# Binder substitutions against a LuxR family regulator

The target is a LuxR family transcriptional regulator from Ktedonobacteria.

Target sequence: MNRKKEITKAYKERRASGGVYTITNTQNGKYLLGHAADLNSVRNRFQFAQTTGLVVHPKMKQDWEQQGPQAFKLEILEELEPQPGQNASEFLADLKMLEELWQDKLELQKAY

Starting binder: SEREILEGAFDKILKTLRNEFGFPEEVLFNTVGNIVEFLYNFVKAGLDLSGLKDELREDLRITKAEVGLSEEKFDKVLDKAVEELKETAKKMQ

Predicted structure:
Amino acid sequence: MNRKKEITKAYKERRASGGVYTITNTQNGKYLLGHAADLNSVRNRFQFAQTTGLVVHPKMKQDWEQQGPQAFKLEILEELEPQPGQNASEFLADLKMLEELWQDKLELQKAY
Amino acid sequence: SEREILEGAFDKILKTLRNEFGFPEEVLFNTVGNIVEFLYNFVKAGLDLSGLKDELREDLRITKAEVGLSEEKFDKVLDKAVEELKETAKKMQ
Repeated sequence: MNRKKEITKAYKERRASGGVYTITNTQNGKYLLGHAADLNSVRNRFQFAQTTGLVVHPKMKQDWEQQGPQAFKLEILEELEPQPGQNASEFLADLKMLEELWQDKLELQKAY
Repeated sequence: SEREILEGAFDKILKTLRNEFGFPEEVLFNTVGNIVEFLYNFVKAGLDLSGLKDELREDLRITKAEVGLSEEKFDKVLDKAVEELKETAKKMQ
């Protein structure tokens, strides 16, 4: 199997795990709270943002440009897997509810 | 620079999804970011562009569900994204 096929196969075989995460500015403690159906995609997008300098979200753009991408950290707050037989819309609704529960625990004045 | 090329692609795709397809703001930036990251990884892996639409369709299947796109609208979104990604890939070479 050639290397291109191996890379494509490995990417497709990654196990999806959803959850809730923050991207936190370590200089001021401000955070972006989010959810995703595939946390590996979030990890990849954060790595992509740090490698290229392309900001993850426009809410952070001023701080991202002033303090640089390396001032930010990604943290997974909680992982969630879809239940057997759960469709995508139901899973996304669970993830949104989980994010709202985490929002209640975080300082709202520090949200991006 | 590579950053400037990627920023250009991001801005063009964002305007298309917002203005032509009416993507909700709560999913817009994540969707565009996913598309641009997808291209970056595709190019860096040295994959040829012949399968780009089919791979992007799979990569965006959750987005389709989040936005509630019909099959017809989703296919048009993919066509527009692929058009811009091919132009961007040329600039990165």

The structures and verdicts here come from computed predictions of the interface, not from measurements.

## 1. Glu7Ile + Glu37Asp

Problem: Binder Glu7, in helix 1, rests against target Leu54, while binder Glu37, in helix 2, lies against target Asn44, Arg45 and Phe48. What does Glu7Ile + Glu37Asp do?

Solution: The pair is predicted to be damaging, so the starting binder remains the reference, the best design so far. The variant cannot be placed reliably on the target, leaving no contacts to interpret, and neither substitution can be blamed alone.

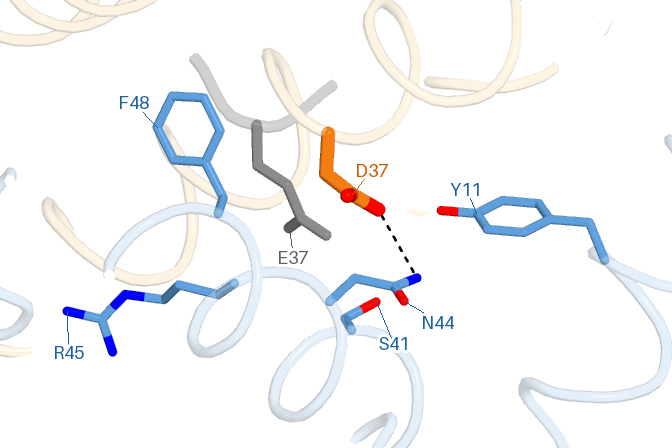
Glu37Asp near target Ser41, Asn44, Arg45 and Phe48, with the old side chain gray, the new one orange and target residues blue. Throughout, dashed lines are the polar contacts of just the one model drawn; some don't hold up in repeat predictions, and the text doesn't count them.

## 2. Glu37Ala

Problem: What if Glu37Ala alone trims the binder side chain that meets target Asn44, Arg45 and Phe48?

Solution: This step is predicted to be advantageous and gives a new reference. The alanine still touches target Arg45 and Phe48, and the binder shifts its position. A small, uncharged side chain may let helix 2 settle more comfortably against the target helix.

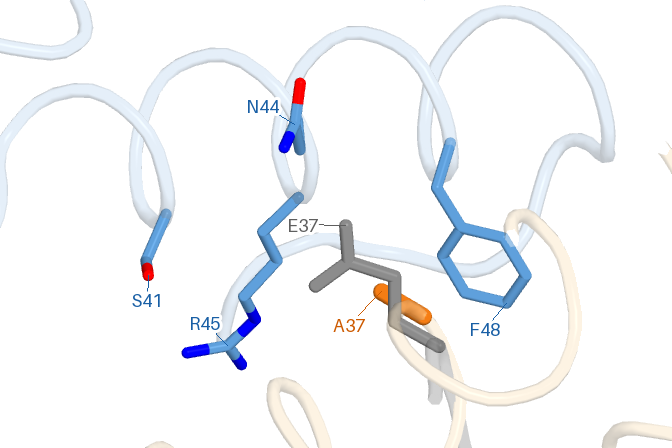
Glu37Ala beside target Ser41, Asn44, Arg45 and Phe48.

## 3. Glu58Gln

Problem: Binder Glu58, in helix 3, has no consistent contact with the target. Does removing its charge with Glu58Gln matter?

Solution: The substitution is predicted to be tolerated, with no real gain, and is not kept. Glutamine finds no lasting partner either, which probably explains the indifference.

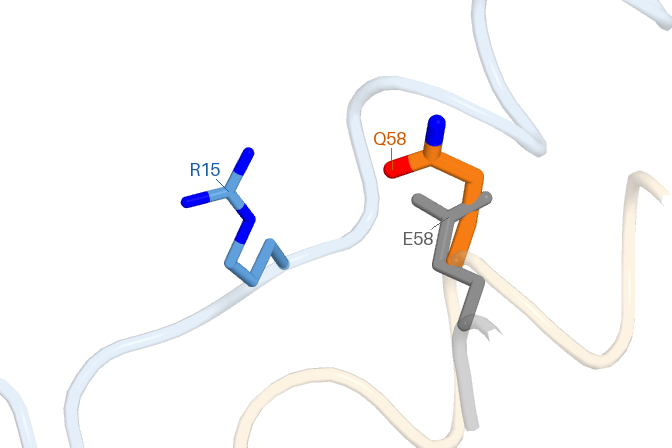
Glu58Gln with target Arg15.

## 4. Ile62Tyr

Problem: In helix 3, binder Ile62 sits against target Ala37, Ala88 and Leu92. How does Ile62Tyr fare?

Solution: It is predicted to be strongly advantageous and joins the reference. Tyrosine keeps those contacts and also reaches target Phe91, suggesting that an aromatic ring fills this hydrophobic patch better. The gain comes even though binder Asp59 now lies near the similarly charged target Asp38.

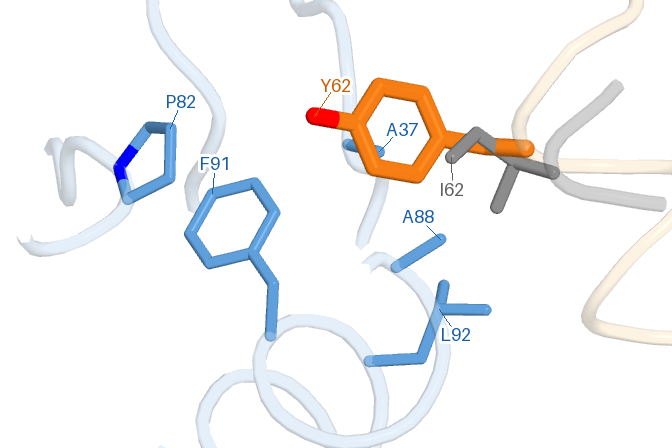
Ile62Tyr among target Ala37, Pro82, Ala88, Phe91 and Leu92.

## 5. Phe29Tyr

Problem: Binder Phe29, in helix 2, leans on target His57 and Pro58. What follows when Phe29Tyr adds a hydroxyl?

Solution: Little changes: tyrosine is predicted to be tolerated, and the reference keeps phenylalanine. The ring meets the same residues, so the hydroxyl seems to add little. Elsewhere, binder Ala65 settles against target Ala88.

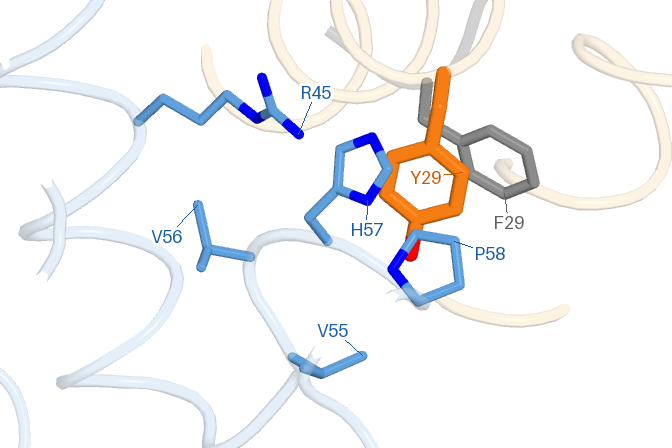
Phe29Tyr near target Val55, Val56, His57 and Pro58.

## 6. Ala65Gly

Problem: Binder Ala65, in helix 3, only grazes target Ala88, Ser89 and Leu92. What is the effect of Ala65Gly?

Solution: Glycine is predicted to be damaging, so alanine stays. The position now has no regular contact with the target. Losing the methyl group may cost a little packing, and glycine's flexibility may also destabilize the helix that carries binder Tyr62.

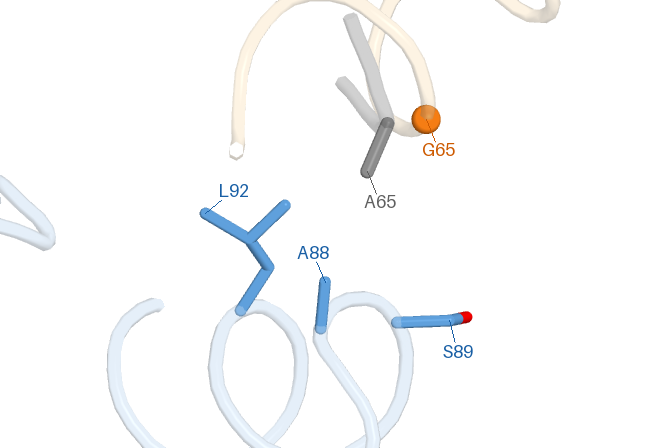
Ala65Gly opposite target Ala88, Ser89 and Leu92.

## 7. Ala37Leu + Glu55Trp

Problem: Binder Ala37 touches target Phe48, and binder Glu55, in helix 3, forms a salt bridge with target Lys12. What comes of enlarging both with Ala37Leu + Glu55Trp?

Solution: Together they are predicted to be severely damaging, and neither is kept. Leucine contacts target Asn44, Arg45 and Phe48, while tryptophan gives up the salt bridge and lies against target Thr8 and Tyr11. Binder Tyr40 loses contact with target Thr51. Leucine may wedge the helices apart, but this step alone cannot separate the two substitutions.

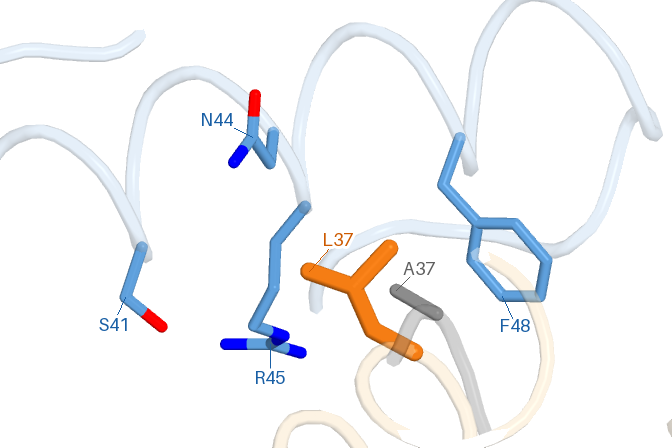
Ala37Leu beside target Ser41, Asn44, Arg45 and Phe48.

## 8. Asn41Leu

Problem: Binder Asn41, in helix 2, brushes target Asn44. How does the hydrophobic replacement Asn41Leu compare?

Solution: Predicted to be tolerated, it is about level with the reference and is set aside. Leucine rests on target Tyr11 and Asn44, and the backbone of binder Ala37 gains a hydrogen bond to target Asn44. These added contacts do not explain the lack of improvement.

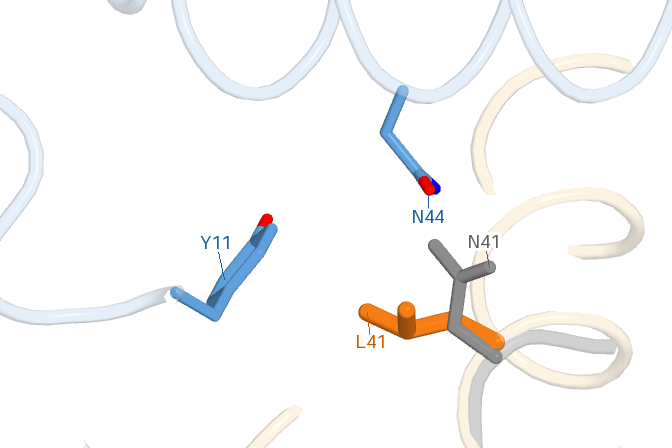
Asn41Leu with target Tyr11 and Asn44.

## 9. Gly33Leu

Problem: Binder Gly33, in helix 2, makes only glancing contact with target Arg45. What happens with Gly33Leu?

Solution: The reference changes, because this substitution is predicted to be advantageous. Leucine nestles against target Arg45, Phe48 and Val56, although binder Asn30 loses its hydrogen bond to target Arg45. Filling empty space with a nonpolar side chain probably outweighs that loss, and leucine also suits a helix better than glycine.

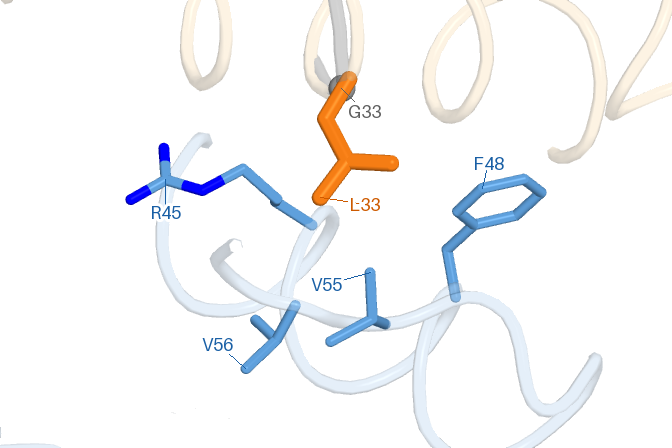
Gly33Leu among target Arg45, Phe48, Val55 and Val56.

## 10. Asn34Ser

Problem: In helix 2, binder Asn34 forms a hydrogen bond with target Arg45. Does shortening it with Asn34Ser make a difference?

Solution: Serine is predicted to be tolerated without benefit, so asparagine remains. The serine lies against target Arg45 and forms hydrogen bonds to it and to target Ser41. Either small polar residue appears able to serve here.

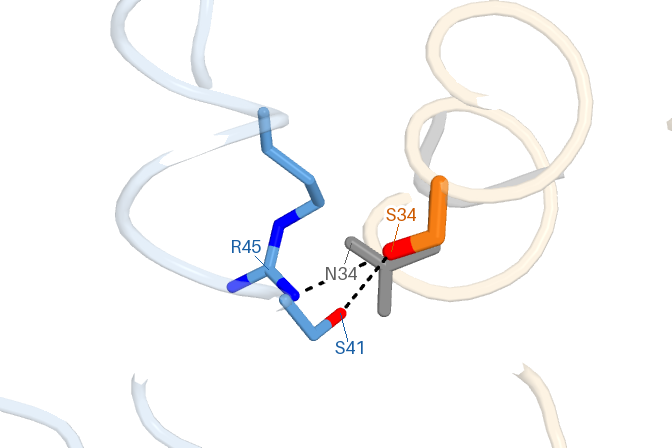
Asn34Ser with target Ser41 and Arg45.

## 11. Arg3Lys

Problem: Binder Arg3, in helix 1, lies along target loop residues Gly53 and Leu54 and donates a hydrogen bond to that glycine's backbone. What does Arg3Lys change?

Solution: The exchange is predicted to be tolerated, leaving the reference as it is. Lysine still touches both residues but lacks the hydrogen bond, while binder Leu6 gains contact with target Thr52 and Leu54. The bond may matter little, or the new packing may offset its loss.

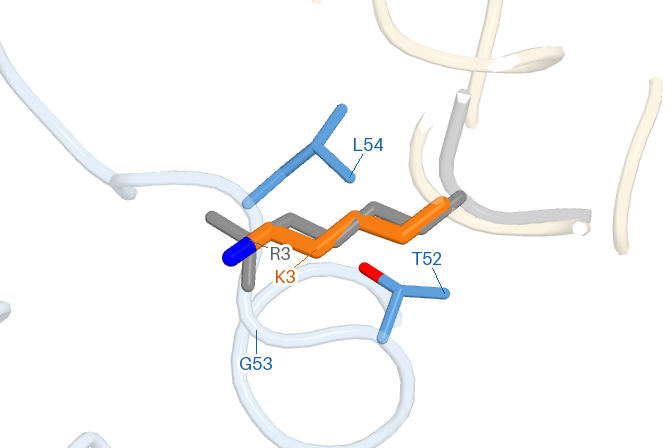
Arg3Lys beside target Thr52, Gly53 and Leu54.

## 12. Glu84Tyr

Problem: Binder Glu84, in helix 4, has no regular partner on the target. What does Glu84Tyr bring?

Solution: The effect is neutral, with tyrosine predicted to be tolerated but not carried forward. It does not engage the target either, presumably because the position is too far from the interface.

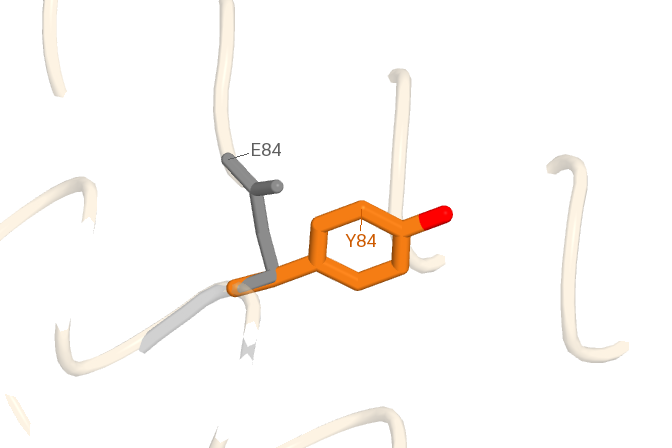
Glu84Tyr, with no target residue near enough to draw.

## 13. Phe29Val

Problem: Binder Phe29 now covers target Val56, His57 and Pro58. How does the design respond to Phe29Val?

Solution: Valine is predicted to be highly damaging, and phenylalanine stays. The smaller side chain touches target His57 and Pro58 but no longer reaches Val56, and a new contact between binder Leu6 and target Thr52 does not compensate. Since tyrosine is tolerated here, the site probably needs the breadth of an aromatic ring.

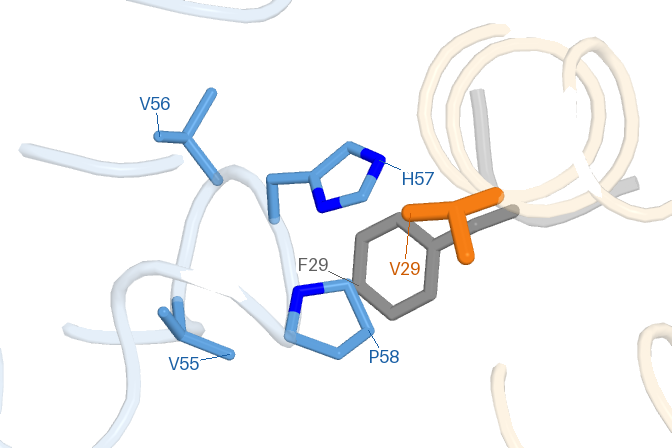
Phe29Val near target Val55, Val56, His57 and Pro58.

## 14. Val36Ile

Problem: Binder Val36, in helix 2, abuts target Phe48. What does the extra carbon of Val36Ile do?

Solution: Isoleucine is predicted to be tolerated, performing much like valine, and is not adopted. It meets the same target ring, so the added bulk seems to fit without contributing much.

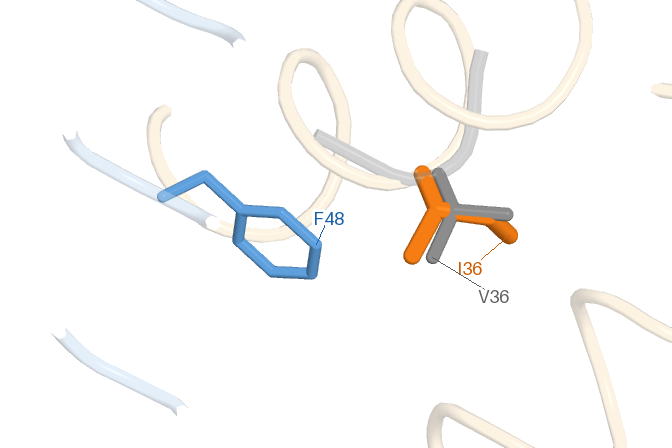
Val36Ile with target Phe48.

## 15. Glu55Trp

Problem: In the current reference, binder Glu55 makes no persistent target contact. What does Glu55Trp do on its own?

Solution: Alone it is predicted to be tolerated, and the reference is unchanged. Tryptophan lies against target Thr8 and Lys12 to no evident benefit. This points to Ala37Leu as the likelier source of damage in step 7, although the reference has since gained Gly33Leu, so the comparison is imperfect.

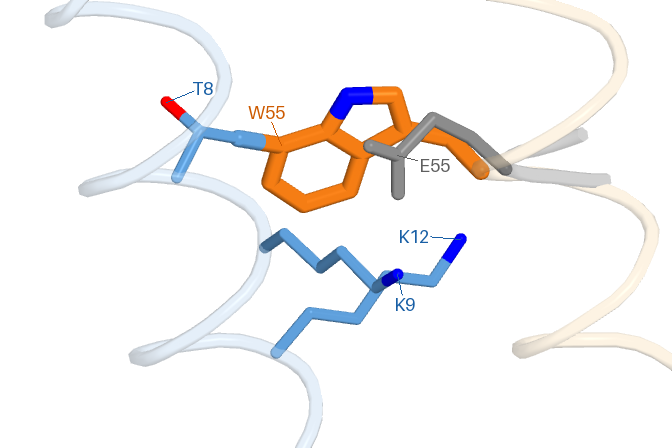
Glu55Trp near target Thr8, Lys9 and Lys12.

## 16. Phe38Ile + Tyr62Phe

Problem: Binder Phe38, in helix 2, has no stable target contact, while binder Tyr62 sits against target Ala37, Ala88 and Phe91. What results from Phe38Ile + Tyr62Phe?

Solution: The combination is predicted to be advantageous, and both substitutions are kept. Isoleucine skims target Asn44, and phenylalanine retains the tyrosine's partners. Binder Leu6 gains packing against target Thr52 and Leu54, as does binder Asn34 against target Arg45. The nonpolar patch may prefer a ring without a hydroxyl, or isoleucine may help helix 2 settle, but neither can be credited alone.

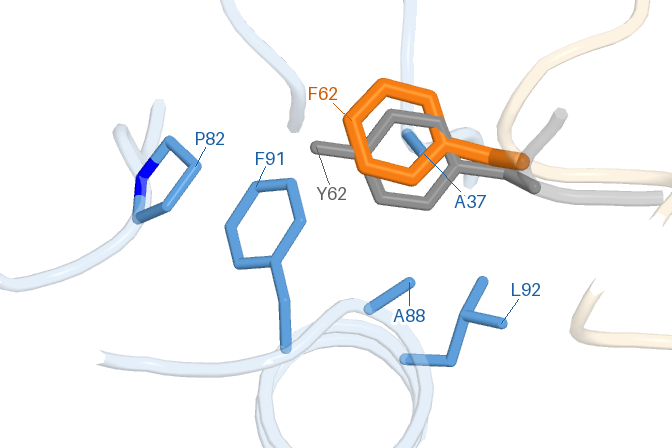
Tyr62Phe among target Ala37, Pro82, Ala88, Phe91 and Leu92.

## What the predictions favor

The best design overall carries Gly33Leu + Glu37Ala + Phe38Ile + Ile62Phe relative to the start. It is predicted to be far better than the starting binder, and its interface is modelled with confidence.

Final binder: SEREILEGAFDKILKTLRNEFGFPEEVLFNTVLNIVAILYNFVKAGLDLSGLKDELREDLRFTKAEVGLSEEKFDKVLDKAVEELKETAKKMQ

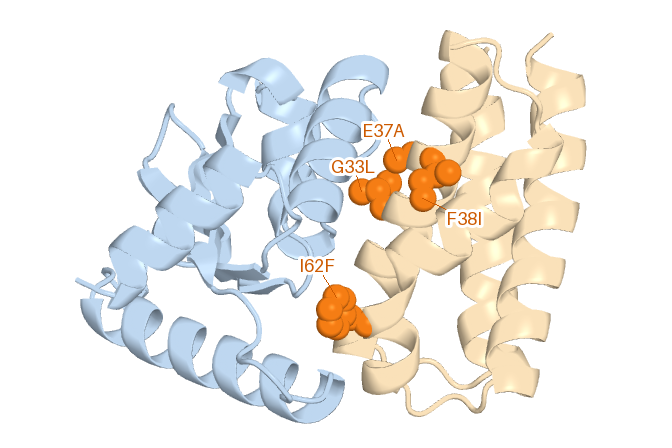
The final complex, with the target pale blue, the binder pale orange and side chains that differ from the start as orange spheres.

The predictions favor a binder whose helix 2 surrounds target Phe48 with Leu33, Val36, Ala37 and Tyr40, joined by Leu6 from helix 1. Binder position 33 does better with leucine than glycine, position 36 accepts valine or isoleucine, and position 37 appears to need something small. Aromatic rings are favored at two other binder sites: position 29, against target Val55 through Pro58, and position 62, against target Ala37, Ala88 and Phe91.

Polar contacts accompany this hydrophobic core. Binder Arg3, Asn34 and Asn41 form hydrogen bonds to target Gly53, Arg45 and Asn44, respectively, and each tolerates the replacement tried. Binder Asp59 bonds to target Ser41 and binder Arg61 forms a salt bridge with target Asp38, though no step tests them.

The predictions argue against losing the ring at binder position 29, placing glycine at 65 and, probably, adding bulk at 37. They show little to gain from the substitutions tried at 55, 58 and 84.